The starting design was a 117-residue nanobody (VHH) that sat against its target, a CENP-V/GFA domain-containing protein from Rhodotorula, using all three CDR loops and part of its framework. None of the binders described here was made or tested; all structures and binding effects are predictions.

Target: MATGKCNCGAISVTLKNGLPESSILCHCMSCRASSGSLFTVNLAVNKADLVIDGEQHLREYADKNTDSGSTLLRRFCGTCGSPIVSVVEGNDETQFLKGALFGKGIPKPAAEIFSRNFESWESARDGVHVAEAMPSH

Starting design: QVQLVESGGGLVQAGDSLRLSCAASGRTTGVFLMGWFRQAPGKERERVASIHLFDLKIDYADSVKGRFTISRDNAKRTLYLQMNTLKPEDTAVYYCAATGLRRTEYWGQGTQVTVSS

The two are predicted to dock like this:
């Protein structure tokens, strides 16, 4: 069991089966804008494993400006603005939980996606699969 | 680990339809790509259809476009291949495959589809 919280503490998240084995770093422009960073740290988890306390504090933005053409439902804390979880409309079984909500011990990324958006002074982490856009074969 | 089990293959006549199923079990949260491959006798395995689970993009081989439809029931963790207007050329062993974030590939045992003229 692993627990994280937003900056103000109004929303907490619990993973019943603990943190996944790896994370995903997404460098797409929407992730940059929504996080205020050059990437987001995503934990791909099953909906059944995720418990959110304080759901009444969530706000949702339906992000249609995605490179994939799918709508990404971005949920964030309405009080402090912390990004919480993103879900692709049409597949809510997979939840992209924001790894930054947890303390130290976040799993190493297996992939960095949308690497075409790297700044000239960025480089991928060692041993990480790098995809120009979405991960592919 | 991910386990994949195909079903729904069989012997049919040209023009018939079949629906293949692939039940996935185990730790599937890191799987980002699922698909169907086929291998006819004496030929190399080829991709038939795939669905990307993170953005829901679907791709088909040119030879099956318009005739085959890939879909997924997320709640059942089951991948489907609806095969319409089957041709003798579609005769093959059909495999379900999944790709995880660590680039691990998982394959089912295959299900035989035979289309007689």
């Amino acid at each position: 069991m692993a627990t994280g919280k937003c900056n103000c503490g109004a929303i907490s998240v619990t993973l019943k089966n603990g943190l996944p084995e790896s994370s995903i770093l997404c460098h797409c422009m929407s992730c940059r804008a929504s996080s205020g960073s050059l990437f987001t740290v995503n934990l791909a988890v099953n909906k059944a494993d995720l418990v959110i306390d304080g759901e009444q504090h969530l706000r949702e933005y339906a992000d249609k400006n995605t490179d994939s053409g799918s709508t990404l439902l971005r949920r964030f804390c309405g009080t402090c603005g912390s990004p919480i979880v993103s879900v692709v409309e049409g597949n809510d079984e997979t939840q992209f939980l924001k790894g930054a909500l947890f303390g130290k011990g976040i799993p190493k990324p297996a992939a960095e996606i949308f690497s075409r958006n790297f700044e000239s002074w960025e480089s991928a982490r060692d041993g990480v699969h790098v995809a120009e856009a979405m991960p592919s074969h | 680990q991910v386990q994949l089990v195909e079903s729904g293959g069989g012997l049919v006549q040209a023009g018939d339809s079949l629906r293949l199923s692939c039940a996935a079990s185990g730790r599937t949260t890191g799987v980002f790509l699922m698909g169907w491959f086929r291998q006819a006798p004496g030929k190399e395995r080829e991709r038939v259809a795939s669905i990307h689970l993170f953005d829901l993009k679907i791709d088909y081989a040119d030879s099956v476009k318009g005739r085959f439809t890939i879909s997924r029931d997320n709640a059942k963790r089951t991948l489907y291949l609806q095969m319409n207007t089957l041709k003798p050329e579609d005769t093959a062993v059909y495999y379900c495959a999944a790709t995880g974030l660590r680039r691990t590939e998982y394959w089912g045992q295959g299900t035989q589809v035979t289309v007689s003229s």

Residues are numbered sequentially along each chain, without an antibody numbering scheme. The binder's F32, L33, H52 and R103 gathered around the target's C-terminal tail, M134 to H137. In CDR2, F54 lay against target I24, F96, M134 and P135, and L56 against target V88, G90 and N91. Binder R27 and R72 formed salt bridges with target E21 and E93, respectively. Each round altered the best design so far, called the reference.

## Round 1: T29S

T29, in CDR1, rested against target strand residues V45 and N46. Grafting T29S onto the starting design improved its predicted grip, and the variant became the reference. Serine kept those contacts and added a hydrogen bond to the backbone of target A44, although F54 lost target P135 and R103 lost its hydrogen bond to target H129. Removing the methyl group may have let the hydroxyl reach the strand more easily.

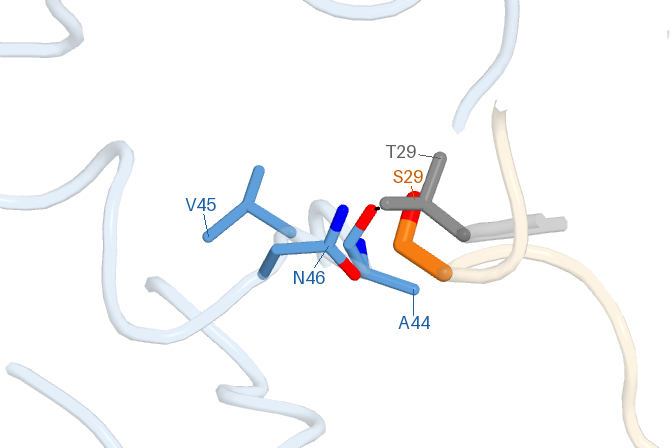
T29S beside target A44, V45 and N46, with the old side chain in gray, the new one in orange and target residues in blue. Here and below, any dashes link polar atoms that lie close in one sampled model; some don't hold up in repeat predictions, and the text doesn't count them.

## Round 2: F32Y, L53N, R102D

F32 in CDR1 lay against target P135 and S136, L53 in CDR2 made a backbone hydrogen bond to target N91, and R102 in CDR3 grazed target E21, S22 and A110. The variant was predicted to bind less tightly than the reference. N53 kept the backbone bond and D102 only brushed A110, while Y32 and R103 both lost contact with target S136, and H52 its packing against P135. A looser hold on the tail may have outweighed a new contact between F54 and target T94.

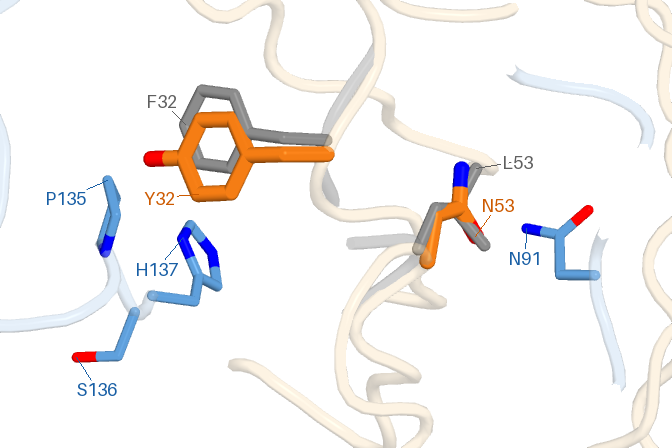
F32Y and L53N with target N91, P135, S136 and H137.

## Round 3: T28K, S29F, L33V

All three changes fell in CDR1, where T28 skimmed target N46, S29 engaged target A44 to N46, and L33 leaned on target H137. According to the prediction, they made the binder far worse at holding the target. The variant could not be placed reliably. Phenylalanine may have been too bulky beside the strand, but its effect was not isolated.

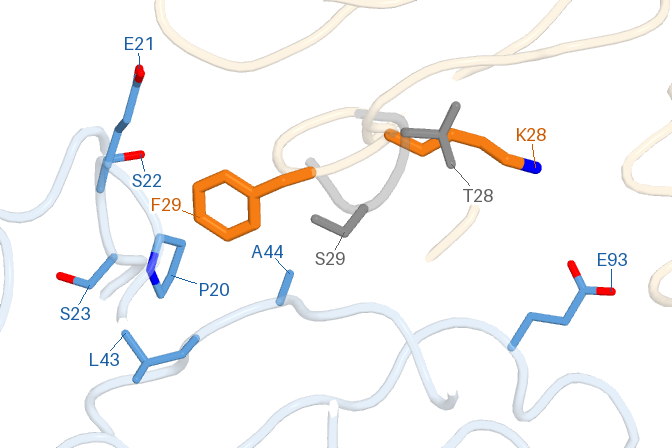
S29F and T28K near target E21, S22, L43, A44 and E93.

## Round 4: F54Y

F54, in CDR2, sat among the hydrophobic target residues I24, F96 and M134. Given F54Y, the variant was expected to roughly equal the reference in binding, and it was not kept. Tyrosine held I24 and F96 but lost M134. The shared aromatic ring probably did most of the work, with no evident benefit from the hydroxyl.

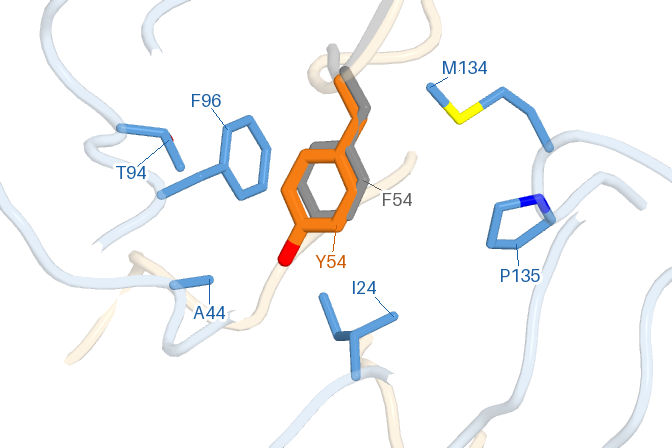
F54Y among target I24, F96, M134 and P135.

## Round 5: H52N, R103G

H52 in CDR2 lay against target M134 and P135 and hydrogen-bonded to the P135 backbone. R103 in CDR3 touched target H129 and H137 and bonded to the backbone of S136 and H137. The pair of changes was computed to be about neutral for binding, and the reference stayed. N52 kept only the hydrogen bond, and G103 made no lasting contact. The lost contacts apparently contributed little, unless the two changes offset each other.

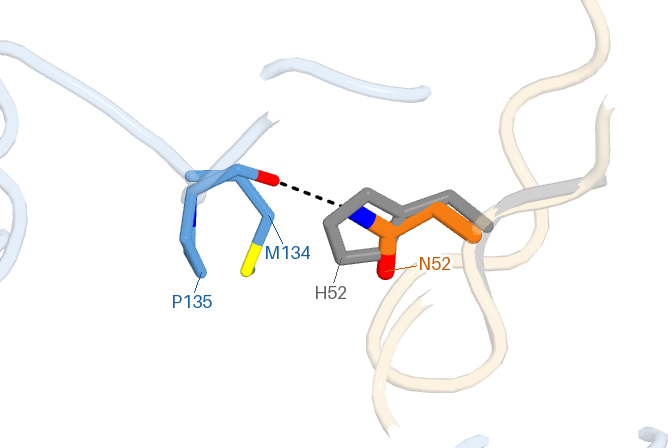
H52N beside target M134 and P135.

## Round 6: L33A, L101I, R103T

L33 touched target H137, L101 in CDR3 touched target I24, and R103 reached both target H129 and the tail. Grafting these changes onto the reference greatly loosened its modelled grip. No dependable arrangement of the complex emerged. Less bulk beside H137, or two beta-branched residues constraining CDR3, could have been responsible.

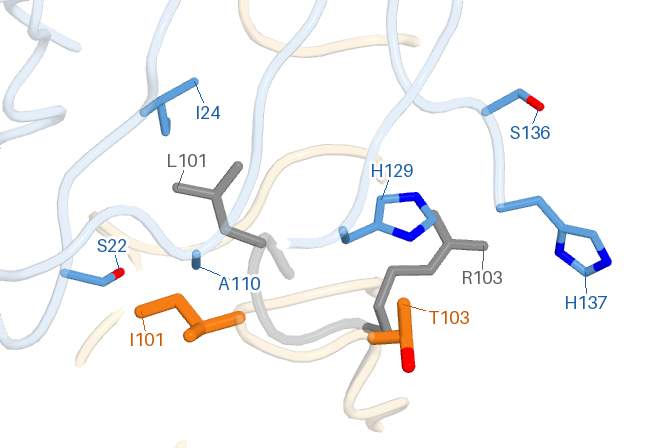
R103T and L101I with target I24, H129, S136 and H137.

## Round 7: R103S

This round changed R103 alone, the arginine spanning target H129, S136 and H137. The resulting complex was predicted to be less tight than that of the reference. The binder adopted a different orientation, in which S103 merely brushed target A110. Losing the arginine's contacts was an incomplete explanation, since glycine had been tolerated here alongside H52N.

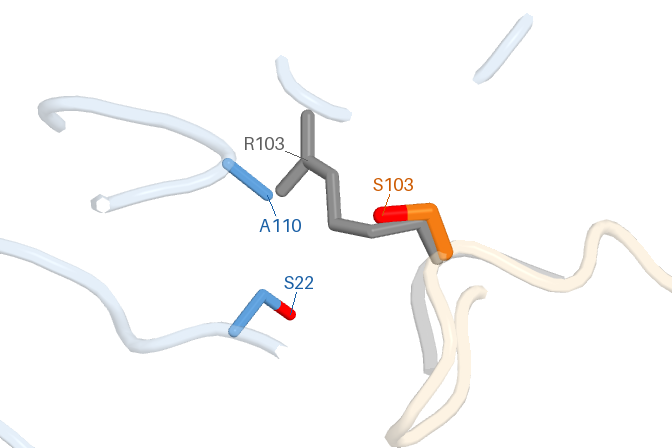
R103S near target S22 and A110.

## Round 8: S29M, L56M, L101K

S29 bonded to the backbone of target A44, L56 in CDR2 rested on target V88 and G90, and L101 met target I24. By the prediction, the changes left the binder much worse at holding the target, and its position was uncertain. A charge beside hydrophobic I24 and a longer side chain at position 29 were both plausible liabilities.

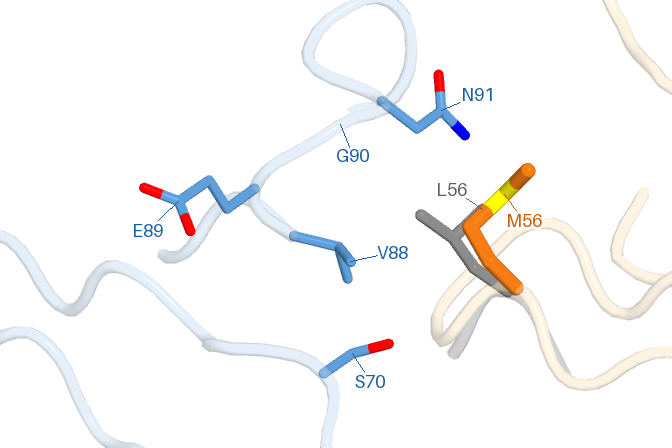
L56M near target S70, V88, G90 and N91.

## Round 9: S29P, G30D, R102D

S29 lay along target A44 to N46, its neighbour G30 had no persistent contact, and R102 grazed target E21, S22 and A110. With these changes, the variant was expected to surpass the reference in binding, and all three were carried forward.

Neither P29 nor D30 held the target consistently, and D102 only skimmed target H129, but the binder moved. F54 gave up target F96 and gained I113 and P135, H52 lost its packing against P135, and the backbone bond to target N91 passed from L53 to L56. The benefit probably came from this reseating, perhaps helped by proline stiffening CDR1. No single change could be credited, and R102D had also been part of the weaker variant in round 2.

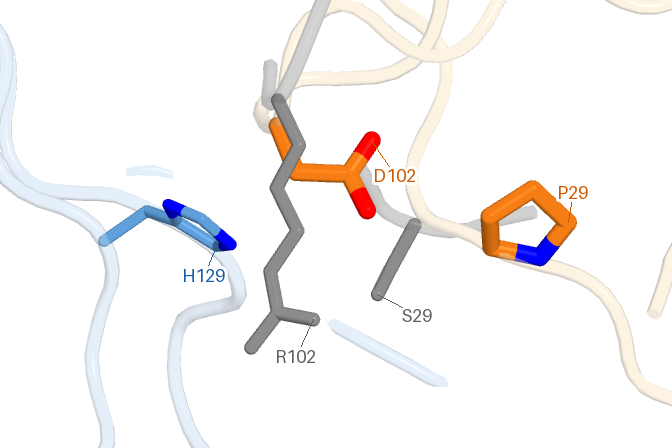
S29P and R102D, shown with target H129.

## Round 10: L33Q, F54H

L33 lay against target H137, and F54 now occupied a patch formed by target I24, A111, I113, M134 and P135. Together, L33Q and F54H were a large predicted loss for binding, with no well-defined complex. Both put polar groups in place of nonpolar ones, which likely suited the hydrophobic patch around position 54 especially poorly.

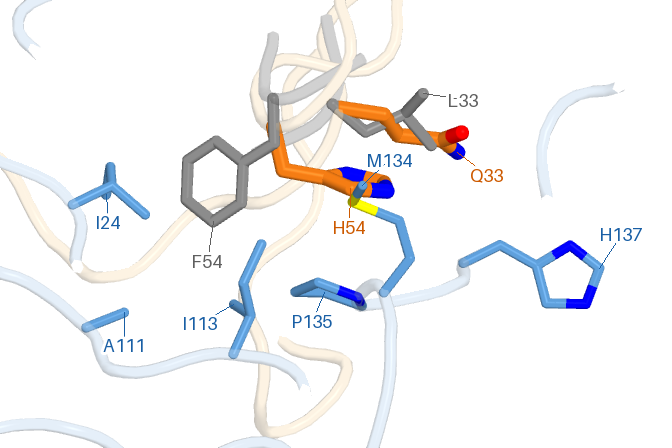
F54H and L33Q with target I24, A111, I113, M134, P135 and H137.

## Round 11: K57S

K57, in CDR2, made only glancing contact with target S68. Introducing K57S sharply weakened the predicted grip. S57 hydrogen-bonded to target H137 through both backbone and side chain, but the binder was displaced: F32 lost target S136, L56 its bond to target N91, and framework N74 its bond to target N46. The new bonds seem to have come at the expense of a better overall fit.

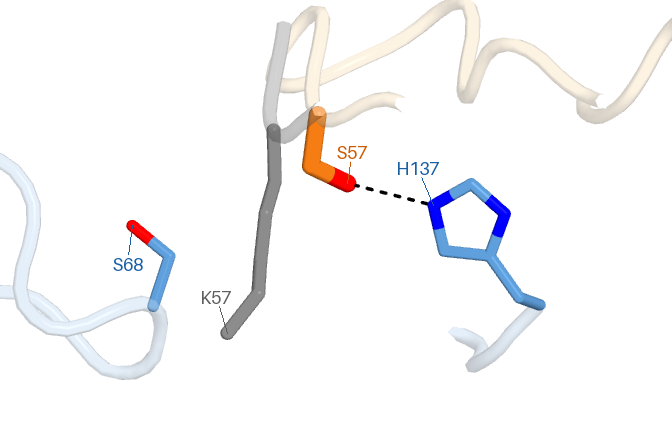
K57S with target S68 and H137.

## Round 12: V31I, H52N, R103G

V31 in CDR1 had no regular target contact, H52 engaged target M134 and P135, and R103 bonded to the backbone of target S136. The variant was modelled to bind far less tightly than the reference and had no trustworthy placement. H52N with R103G had been about neutral in round 5, so either V31I was disruptive or the reseated binder depended more on those two residues.

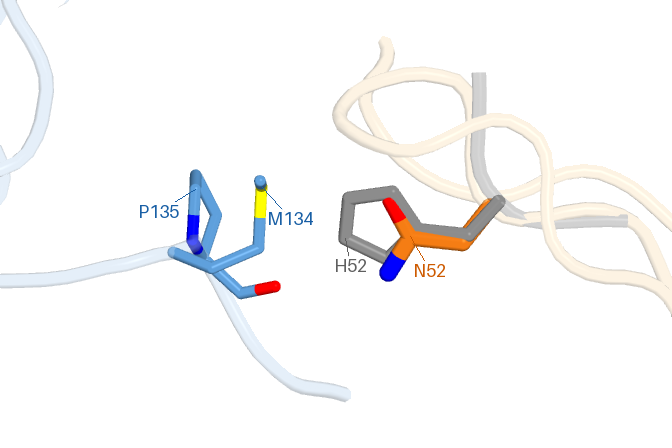
H52N next to target M134 and P135.

## Round 13: G100Y

G100, in CDR3, did not consistently touch the target. According to the prediction, G100Y made the binder far worse at holding it. Tyrosine found no stable contact either, so contacts did not explain the result. The loop may have needed glycine's small size or backbone freedom.

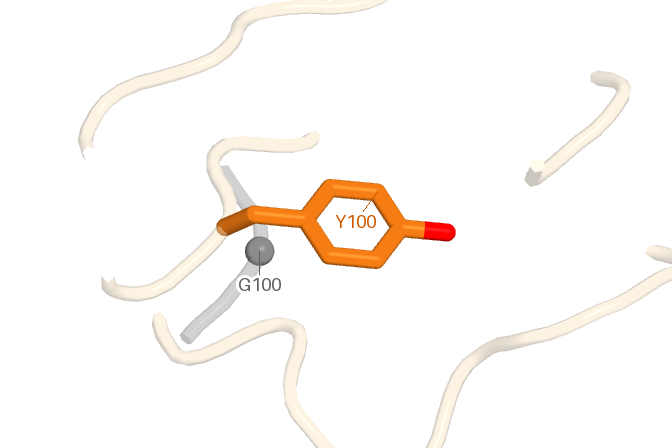
G100Y, with no target residue close enough to be drawn.

## Round 14: H52N, K57S

H52 lay against target M134 and bonded to the P135 backbone, while K57 skimmed target S68. Given both changes, the variant was expected to fall short of the reference in binding. N52 kept only the hydrogen bond, and S57 again bonded to target H137 as the binder moved. New contacts with target V45, N91 and H137 apparently did not make up for F54 losing target I113 and P135 and F32 losing S136. The drop was nonetheless smaller than with K57S alone.

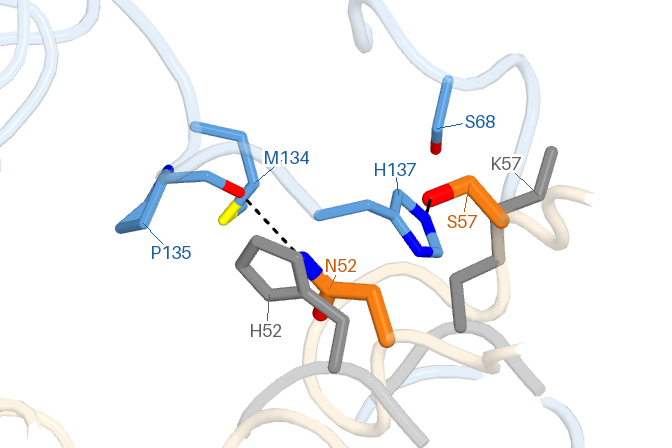
H52N and K57S with target S68, M134, P135 and H137.

## Round 15: L101V

L101, in CDR3, lay against target A110, A111 and H129. L101V was a predicted gain for binding, and the variant became the reference. Valine retained just the H129 contact, so added contact was not the explanation. A shorter hydrophobic side chain may have fitted this surface with less strain.

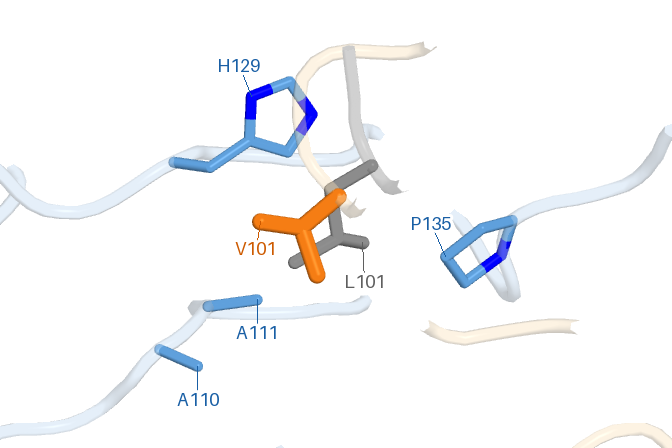
L101V with target A110, A111, H129 and P135.

## Round 16: F32Y, F54L, I58F

F32 rested on target P135 and S136, F54 filled the patch around target I24 and I113, and I58 in CDR2 brushed target N91. Grafting these changes onto the reference greatly loosened its computed grip, and the binder found no reliable seat. Losing the ring at position 54 was a plausible cause, though F32Y had also appeared in an earlier weaker variant and I58F was never tried alone.

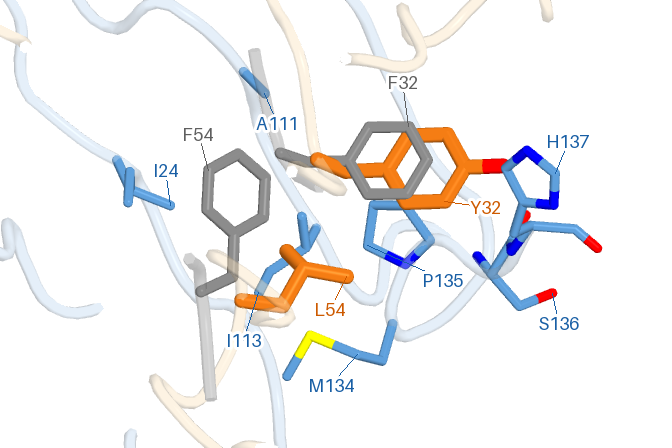
F54L and F32Y with target I24, A111, I113 and M134 to H137.

## Round 17: L33W, R103K

L33 leaned on target H137, and R103 bonded to the backbone of target S136. The variant was predicted to bind more tightly than the reference, and both changes were kept. W33 maintained the contact with H137, F32 now reached that residue too, and K103 only grazed S136. Aromatic rings around the terminal histidine may have held it better, although the two changes were not separated.

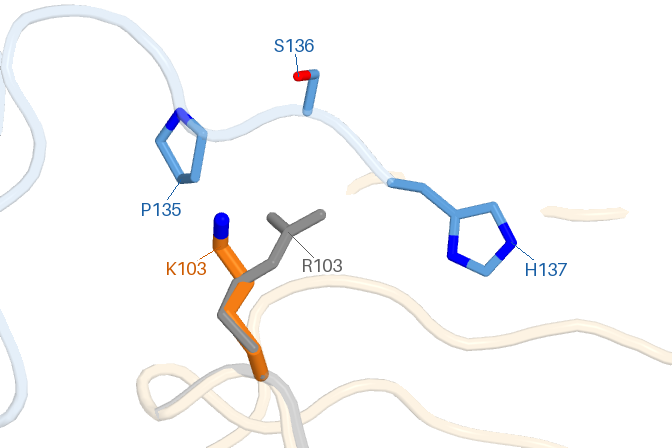
R103K beside target P135, S136 and H137.

## The final design

The round 17 variant was the best overall. It carried T29P, G30D, L33W, L101V, R102D and R103K, and was predicted to bind far better than the starting design, through a confidently modelled interface.

Final design: QVQLVESGGGLVQAGDSLRLSCAASGRTPDVFWMGWFRQAPGKERERVASIHLFDLKIDYADSVKGRFTISRDNAKRTLYLQMNTLKPEDTAVYYCAATGVDKTEYWGQGTQVTVSS

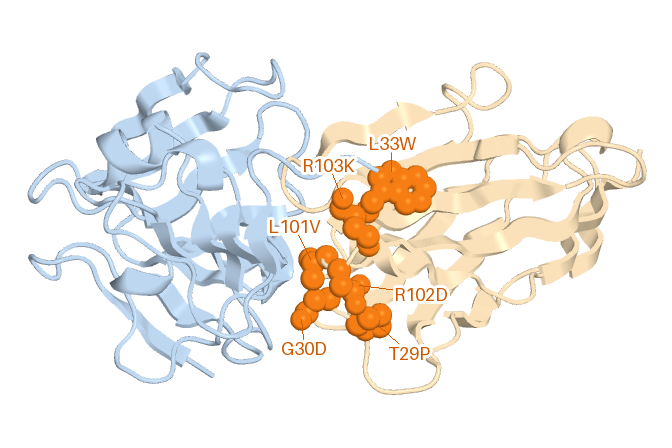
The whole final complex, with the target in pale blue, the binder in pale orange and the side chains that differ from the start as orange spheres.

## What the predictions favor

The predictions favored a binder that wrapped the target's tail and covered the hydrophobic surface beside it. Aromatic F32 and W33 met target H137, binder T99 hydrogen-bonded to it, and H52 lay against target M134 and P135 while bonding to the P135 backbone. Position 54 appeared to need a large, mostly nonpolar ring for target I24, A111, I113, M134 and P135: phenylalanine served, and tyrosine roughly matched it in an earlier reference. Hydrophobic L56 covered target V88, T94 and F96, while position 101 did best with a compact valine against target A111 and H129.

Polar side chains completed the final interface. Binder D30 hydrogen-bonded to target S22, framework D73 and N74 to target N46, and R77 formed a salt bridge with target E21. Proline at position 29 and aspartate at 102, the latter beside target H129, were favored as a set with D30.

The clearest changes to avoid were K57S, G100Y and R103S, each unfavorable on its own. Large residues at position 29, smaller or polar ones at 33, and histidine or leucine at 54 appeared only in much weaker combinations, so the evidence against them was less direct. New hydrogen bonds did not ensure better predicted binding when they came with a displaced binder and lost contacts elsewhere.